# Tuning a minibinder against a DUF4332 domain-containing protein

The target is a DUF4332 domain-containing protein from Cyanobacteriota, or possibly one domain of it.

Target sequence: MQGKSWPINKLPRLDETTRSRLESLGIQTTEDLLKKGQTAAGKSAIAHHLQQKPQQINKWLIMADLARVESVGCDYCGLLLHGGIASIEQLSQMHPQKLHRQILKLQVSLFKRKDYCPPVETVQKWIQEAKQLIINN

Starting binder sequence: MSKKEKRELRELLKFQIKMYKSFEKELKKMKKKKSSSSNSEEIKGIELAMAFVADDREEAEEKLEELD

Computed backbone of the complex, before any changes:
């Protein structure tokens, strides 16, 4: 599988109990999660084993996919998900200034400051790397 | 869990709930603007984000109630 893989416990809101249960399924990395969660049956089996809602498994799968983009990683996958980006395909098609503005609106509404938001150059890098992953796939 | 850990968790949950409410508000504004432009893929992404944020908020609210 192309792109970055991370220790599974780096995903947002993934606690030690969940990590341990995923380990018993042979899932130790974001790549492992993506491989086992490729199908609806795989998603359901993971959700059942974790005793969690399918929607939570979907959140982690989307974040794991976005985290394949190195500059996004586990640091920004949650921000992108909450900003309306649900796949590297979608990310690859965004205009950098438009996506930056979307992210800025979320950050400013919370912090009343725009200097905490990633600069547009970082967003440009996210999109370029996502395009490269799509081409190399 | 110690009293200090419980207090710290309560403050974290309160902050998260505030954050999720703010995100829901902004996503609703974004959806309104996108609806007039007819970009269905962006609207679907925003709708999905709204659902996930609402779910995260509800979970945090439930955890906060259990802590009290």
């Amino acid at each position: 599988m192309q792109g970055k893989s991370w220790p599974i416990n780096k995903l947002p809101r993934l606690d030690e109990t969940t990590r341990s249960r995923l380990e018993s399924l042979g899932i130790q990395t974001t790549e492992d999660l993506l491989k086992k969660g490729q199908t609806a049956a795989g998603k359901s089996a993971i959700a059942h084993h974790l005793q969690q809602k399918p929607q939570q498994i979907n959140k982690w799968l989307i974040m794991a996919d976005l985290a394949r983009v190195e500059s996004v990683g586990c640091d920004y996958c949650g921000l992108l998900l909450h900003g309306g980006i649900a796949s590297i395909e979608q990310l690859s098609q965004m205009h950098p200034q438009k996506l930056h503005r979307q992210i800025l609106k979320l950050q400013v509404s919370l912090f009343k400051r725009k200097d905490y938001c990633p600069p547009v150059e970082t967003v440009q890098k996210w999109i370029q790397e996502a395009k490269q992953l799509i081409i190399n796939n | 869990m110690s009293k200090k850990e419980k207090r710290e968790l309560r403050e974290l949950l309160k902050f998260q709930i505030k954050m999720y409410k703010s995100f829901e508000k902004e996503l609703k504004k974004m959806k309104k603007k996108k609806s007039s432009s007819s970009n269905s893929e962006e609207i679907k992404g925003i709708e999905l984000a709204m659902a996930f944020v609402a779910d995260d908020r509800e979970e945090a609210e439930e955890k906060l109630e259990e802590l009290d």

All structures and binding outcomes described here are computed predictions, and none comes from an experiment.

## The two helices across the target surface

The first mutant, F15T/L27F/L48F, is a poorer predicted binder than the starting design, which remains the baseline. In binder helix 1, F15 originally rests against target F111 and L27 grazes target H82, while L48 in helix 2 brushes target I62 and A86. The mutant has no reliable modelled placement, so its contacts are unknown. Removing an aromatic contact or crowding the interface with new rings could each be responsible.

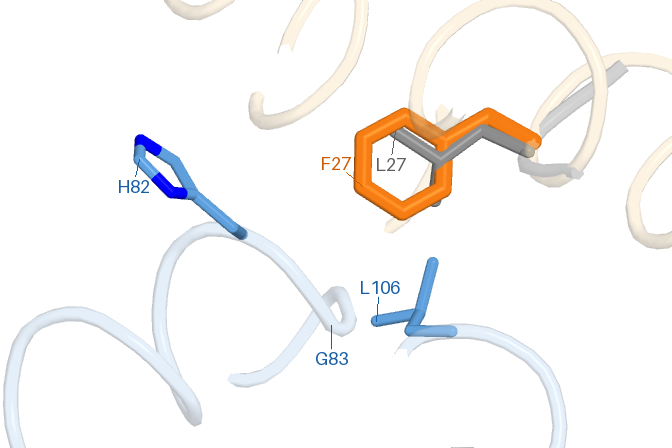
L27F is shown near target H82, G83 and L106, with the mutant laid onto the baseline pose, the old side chain in gray, the new one in orange and target residues in blue. The close-ups each come from a single predicted structure, whose polar contacts are dashed; only those that persist from model to model count as bonds in the text.

S22I/K29E/F52V gives a large predicted gain. In helix 1, S22 trades a hydrogen bond to target S109 for isoleucine packing against S109 and L110. Binder K29 had no stable partner, whereas E29 forms a salt bridge with target K105, as does binder E26. In helix 2, F52 spread across target Q55, N58, K59, I62 and L81, and the smaller valine keeps only K59. Nearby, binder V53 and D56 lose their contacts with target H82.

Better nonpolar packing and charge pairing along helix 1 plausibly outweigh these losses, although no single mutation can take the credit. All three pass into the new baseline.

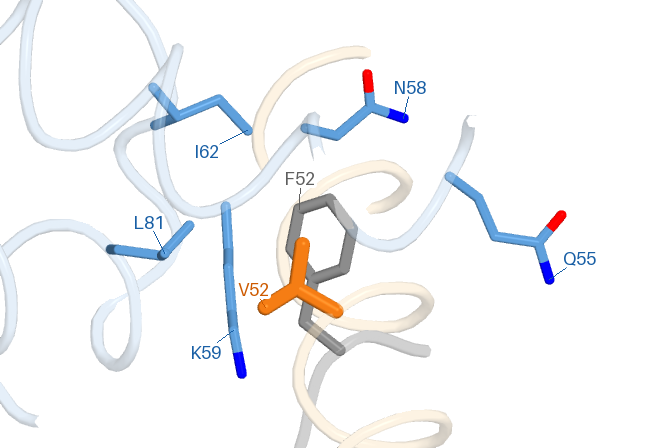
F52V is shown with target Q55, N58, K59, I62 and L81.

K34A is predicted to improve binding and is carried forward. Binder K34, in helix 1, sat close to target K98, placing positive charges side by side. Alanine makes no lasting target contact, and binder M30 now packs against target G83. The likely benefit is relief of repulsion, which shows how a mutation can help without forming a contact of its own.

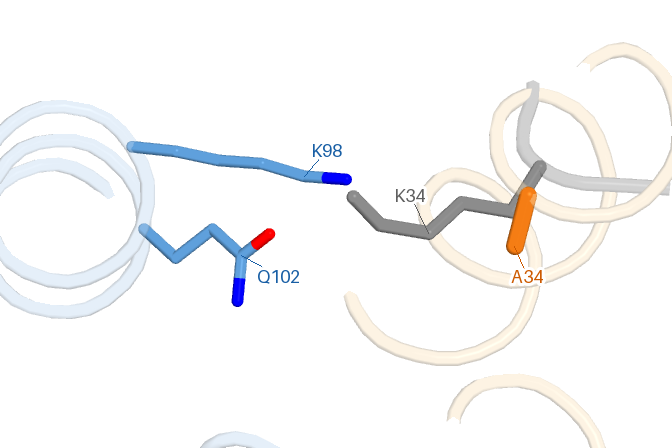
K34A is shown with target K98 and Q102.

F23L/E29D/A49D brings a large predicted loss and is set aside. In the baseline, binder F23 lies against target H82, L106 and L110, E29 pairs with target K105, and A49 in helix 2 fits against target L81 and G84. The mutant cannot be placed with confidence. A charge in the snug site of A49 could be costly, since a carboxylate gives up water reluctantly, but the smaller side chains at 23 and 29 may also contribute.

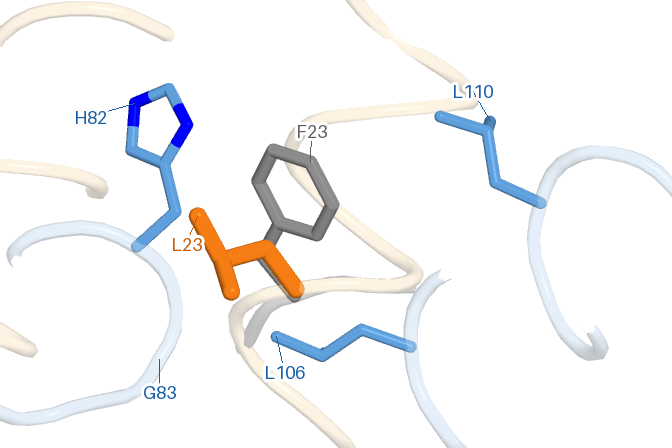
F23L is shown with target H82, G83, L106 and L110, with the mutant superimposed on the baseline pose.

## The binder's N-terminus and the target's K98–L106 stretch

S2T leaves predicted binding essentially unchanged, so the baseline keeps serine. Position 2 lies in the binder's N-terminal loop, where neither of these small hydroxyl-bearing residues holds a contact with the target.

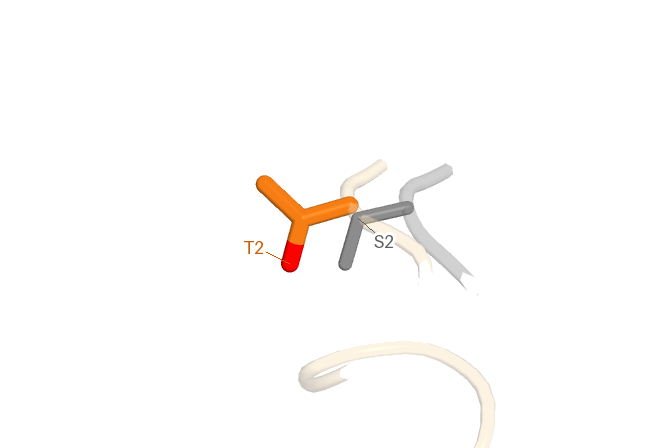
S2T is shown, with no target residue near enough to draw.

E42A is expected to hurt binding greatly. Binder E42, in helix 2, forms a salt bridge with target K98, whereas alanine only skims target Q90. Helix 1 suffers too, as binder I22, E26 and E29 lose interactions with target L110, S109 and K105, respectively. The bridge may therefore help position the whole binder, and E42 stays. Taken with K34A, this suggests that target K98 favors an acidic neighbor over a basic one.

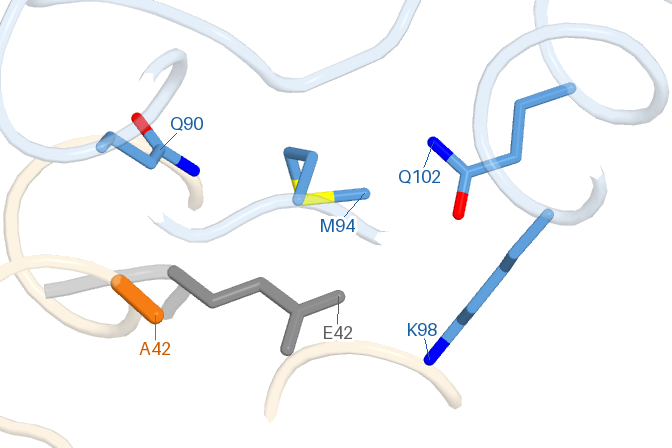
E42A is shown with target Q90, M94, K98 and Q102.

The M30F mutant is a better predicted binder. Methionine at this helix 1 position touches target G83 and Q102, and phenylalanine keeps both while reaching K105 and L106. Binder L27 also settles against target G83, and binder E42 against target M94. The broad, rigid ring probably covers this patch more fully than the flexible methionine. The gain comes despite loss of the salt bridge between binder E29 and target K105, and F30 joins the baseline.

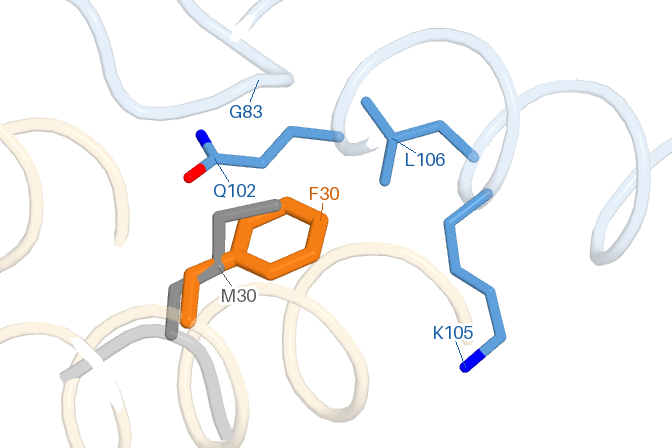
M30F is shown with target G83, Q102, K105 and L106.

## Around target R13, H82 and G84

Q16D makes no appreciable difference to predicted binding and is not kept. In helix 1, Q16 only grazes target R13, while aspartate forms a salt bridge with it. An ion pair may repay little more than the cost of drawing its charges away from water, so a new bridge need not mean a gain.

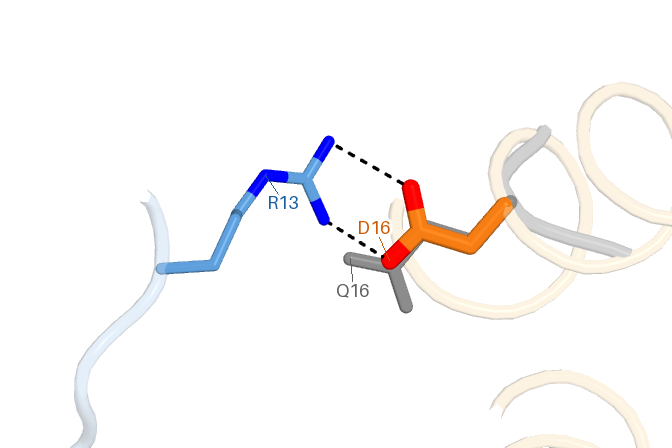
Q16D is shown with target R13.

F23N is predicted to bind about as well as the baseline. Asparagine loses the ring's contact with target L110, but still lies against H82 and L106 and adds a hydrogen bond to the H82 backbone. Binder F15, L27 and F30 each lose some packing, while binder E62 gains a salt bridge with target K53. Polar gains appear to balance nonpolar losses, and F23 is retained.

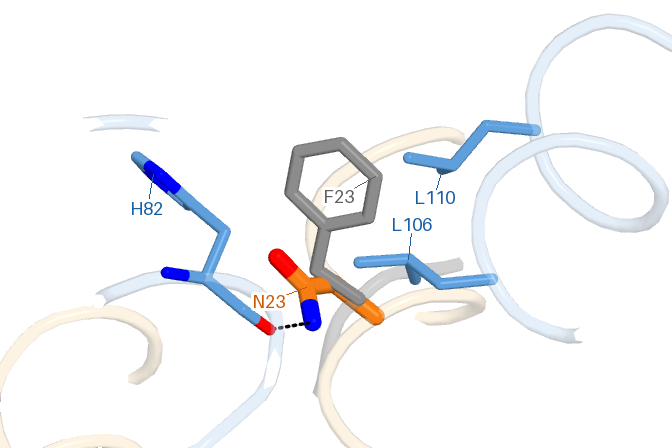
F23N is shown with target H82, L106 and L110.

K44R/I46A/E47S, all in helix 2, is predicted to impair binding severely and is discarded. Positions 44 and 47 have no persistent target contact before or after. Binder I46, however, packs against target G84 and shares a backbone-to-backbone hydrogen bond with it, whereas alanine scarcely reaches that loop residue. Binder E41 also loses contact with target Q90.

Alanine has the same backbone groups as isoleucine, so the larger side chain may be what holds them in bonding position. I46A is the likeliest cause, although it is not tested alone.

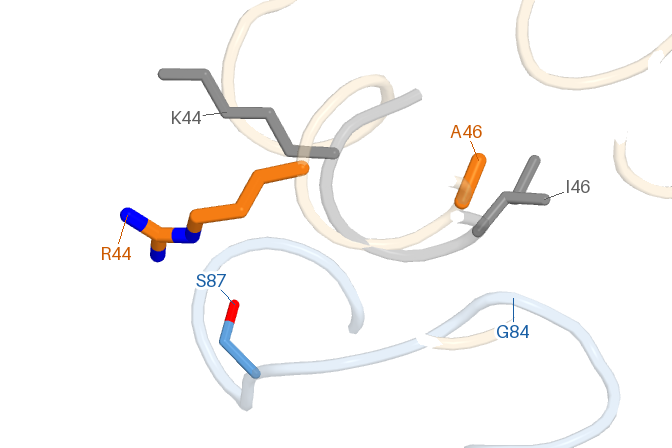
I46A and K44R are shown with target G84 and S87.

## Along the binder's helices and their connecting loop

S37E is neutral for predicted binding, and serine stays. At the end of helix 1, S37 has no regular target partner. Glutamate reaches target K98 to form a salt bridge, while binder E41 loses its packing against target Q90. Since K98 already pairs with binder E42 in the baseline, another acid may have little to add.

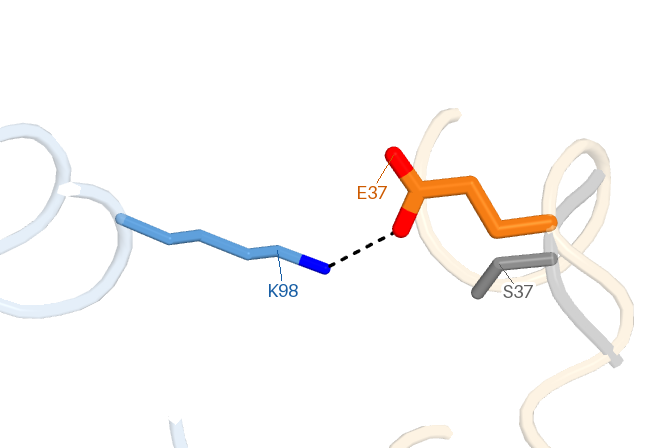
S37E is shown with target K98.

With K32N, predicted binding stays level and the baseline stands. Neither lysine nor asparagine at this helix 1 position engages the target steadily. Unlike binder K34, K32 has no close like charge on the target, so there is presumably little repulsion to relieve.

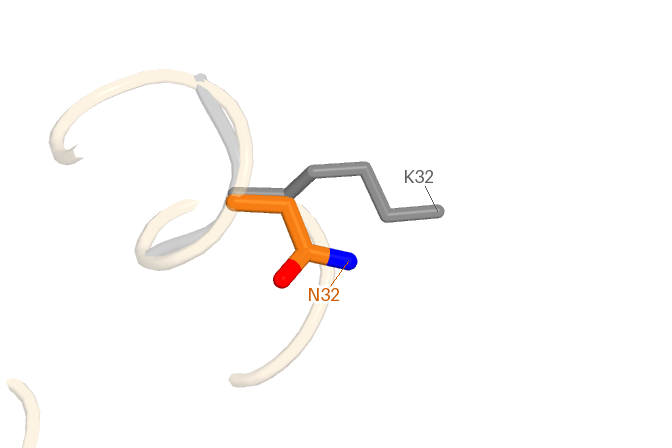
K32N is shown, with no target residue within drawing distance.

A51D is expected neither to help nor to hurt, and is not adopted. This helix 2 position makes no sustained target contact in either the baseline or the mutant, so the new charge can probably remain in water. The salt bridge between binder E26 and target K105 disappears without an evident penalty.

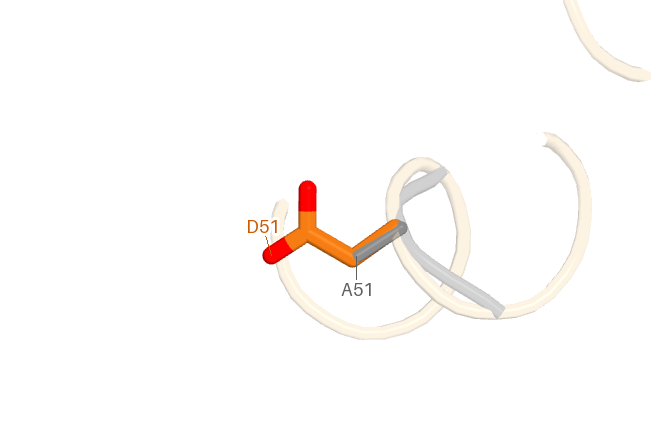
A51D is shown, with no target residue close enough to appear.

F23L on its own gives much the same predicted binding as the baseline, which keeps F23. Leucine covers target H82, L106 and L110 just as phenylalanine does, although binder F15 and E41 lose their packing against target L110 and Q90, respectively.

This result helps interpret F23L/E29D/A49D. Leucine is tolerated here, and M30F suggests that the E29 salt bridge is dispensable, so suspicion falls on A49D. That remains an inference, because the baseline has changed in between.

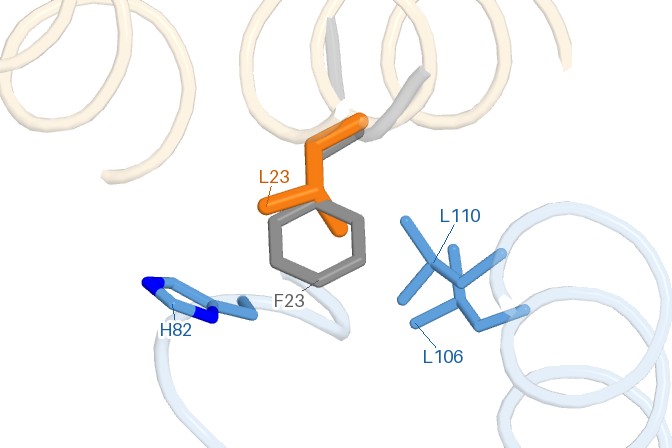
F23L is shown with target H82, L106 and L110.

N39S produces no clear predicted gain or loss and is left out. In the loop between the binder's helices, either residue only brushes target Q93. Neighboring binder S38 gains a hydrogen bond to target K98, which seems to add as little as the extra partner supplied by S37E.

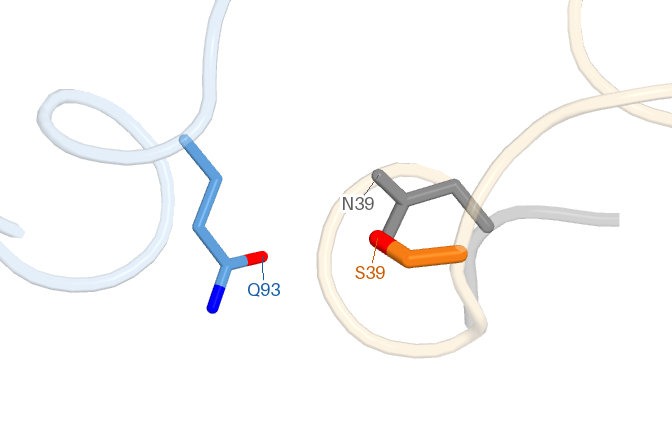
N39S is shown with target Q93.

F23T/E26D/S37T, all in helix 1, is a far poorer predicted binder and is rejected. T23 keeps contact with target H82 and L106 but loses L110. D26 preserves the salt bridge to target K105, the hydrogen bond to S109 and packing against L106, yet no longer packs against K105 or S109. Position 37 stays out of steady contact. Binder F15 and F30 lose target L110 and L106, respectively, and new contacts, including a restored bridge from binder E29 to target K105, do not compensate.

F23N lost L110 without penalty, so that loss alone is an unlikely explanation. The shorter reach of D26, the β-branched shape of threonine in a helix, or their combination may be responsible.

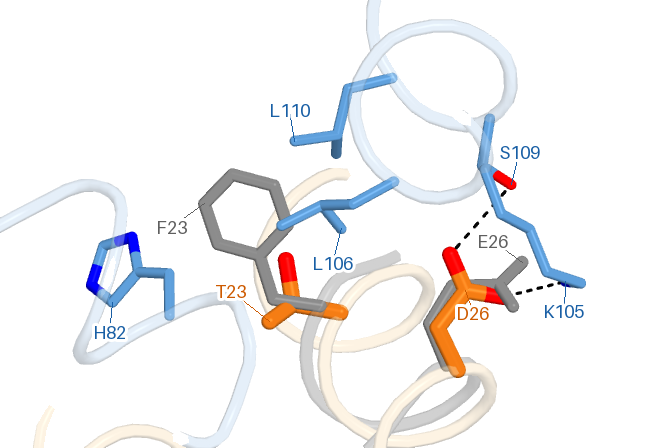
E26D and F23T are shown with target H82, K105, L106, S109 and L110.

## The complete interface

The best design is S22I/K29E/M30F/K34A/F52V, a far better predicted binder than the starting design, with a confidently modelled interface.

Final binder sequence: MSKKEKRELRELLKFQIKMYKIFEKELKEFKKKASSSSNSEEIKGIELAMAVVADDREEAEEKLEELD

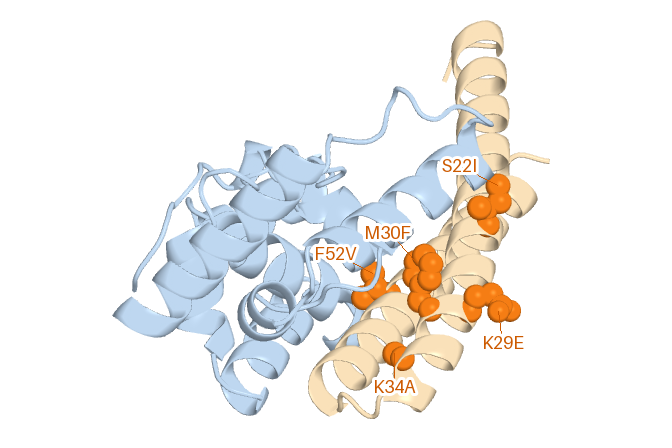
The whole final complex is shown with the target in pale blue, the binder in pale orange and the side chains that differ from the start as orange spheres.

On binder helix 1, the predictions favor a largely nonpolar face. F15, M19 and I22 gather around target L110, L27 meets target G83, and an aromatic ring at 30 spans target G83, Q102, K105 and L106. Position 23 accepts phenylalanine, leucine or asparagine against target H82 and L106. Glutamate at 26 combines packing with polar bonds to target K105 and S109.

On helix 2, they favor an acid at 42 to pair with target K98 and, less certainly, a bulky nonpolar residue at 46 against target G84 and a small uncharged one at 49 against target L81 and G84. Binder V52 and D56 meet target K59, while D55 hydrogen-bonds to target Q55.

The predictions argue against a positive charge at binder position 34 and against removing the acid at 42. Combined mutants also counsel caution about adding charge at 49, trimming 46, shortening 23 and 26 together, or exchanging the ring at 15 for rings at 27 and 48. Additional polar partners for target R13 or K98 bring no clear predicted benefit.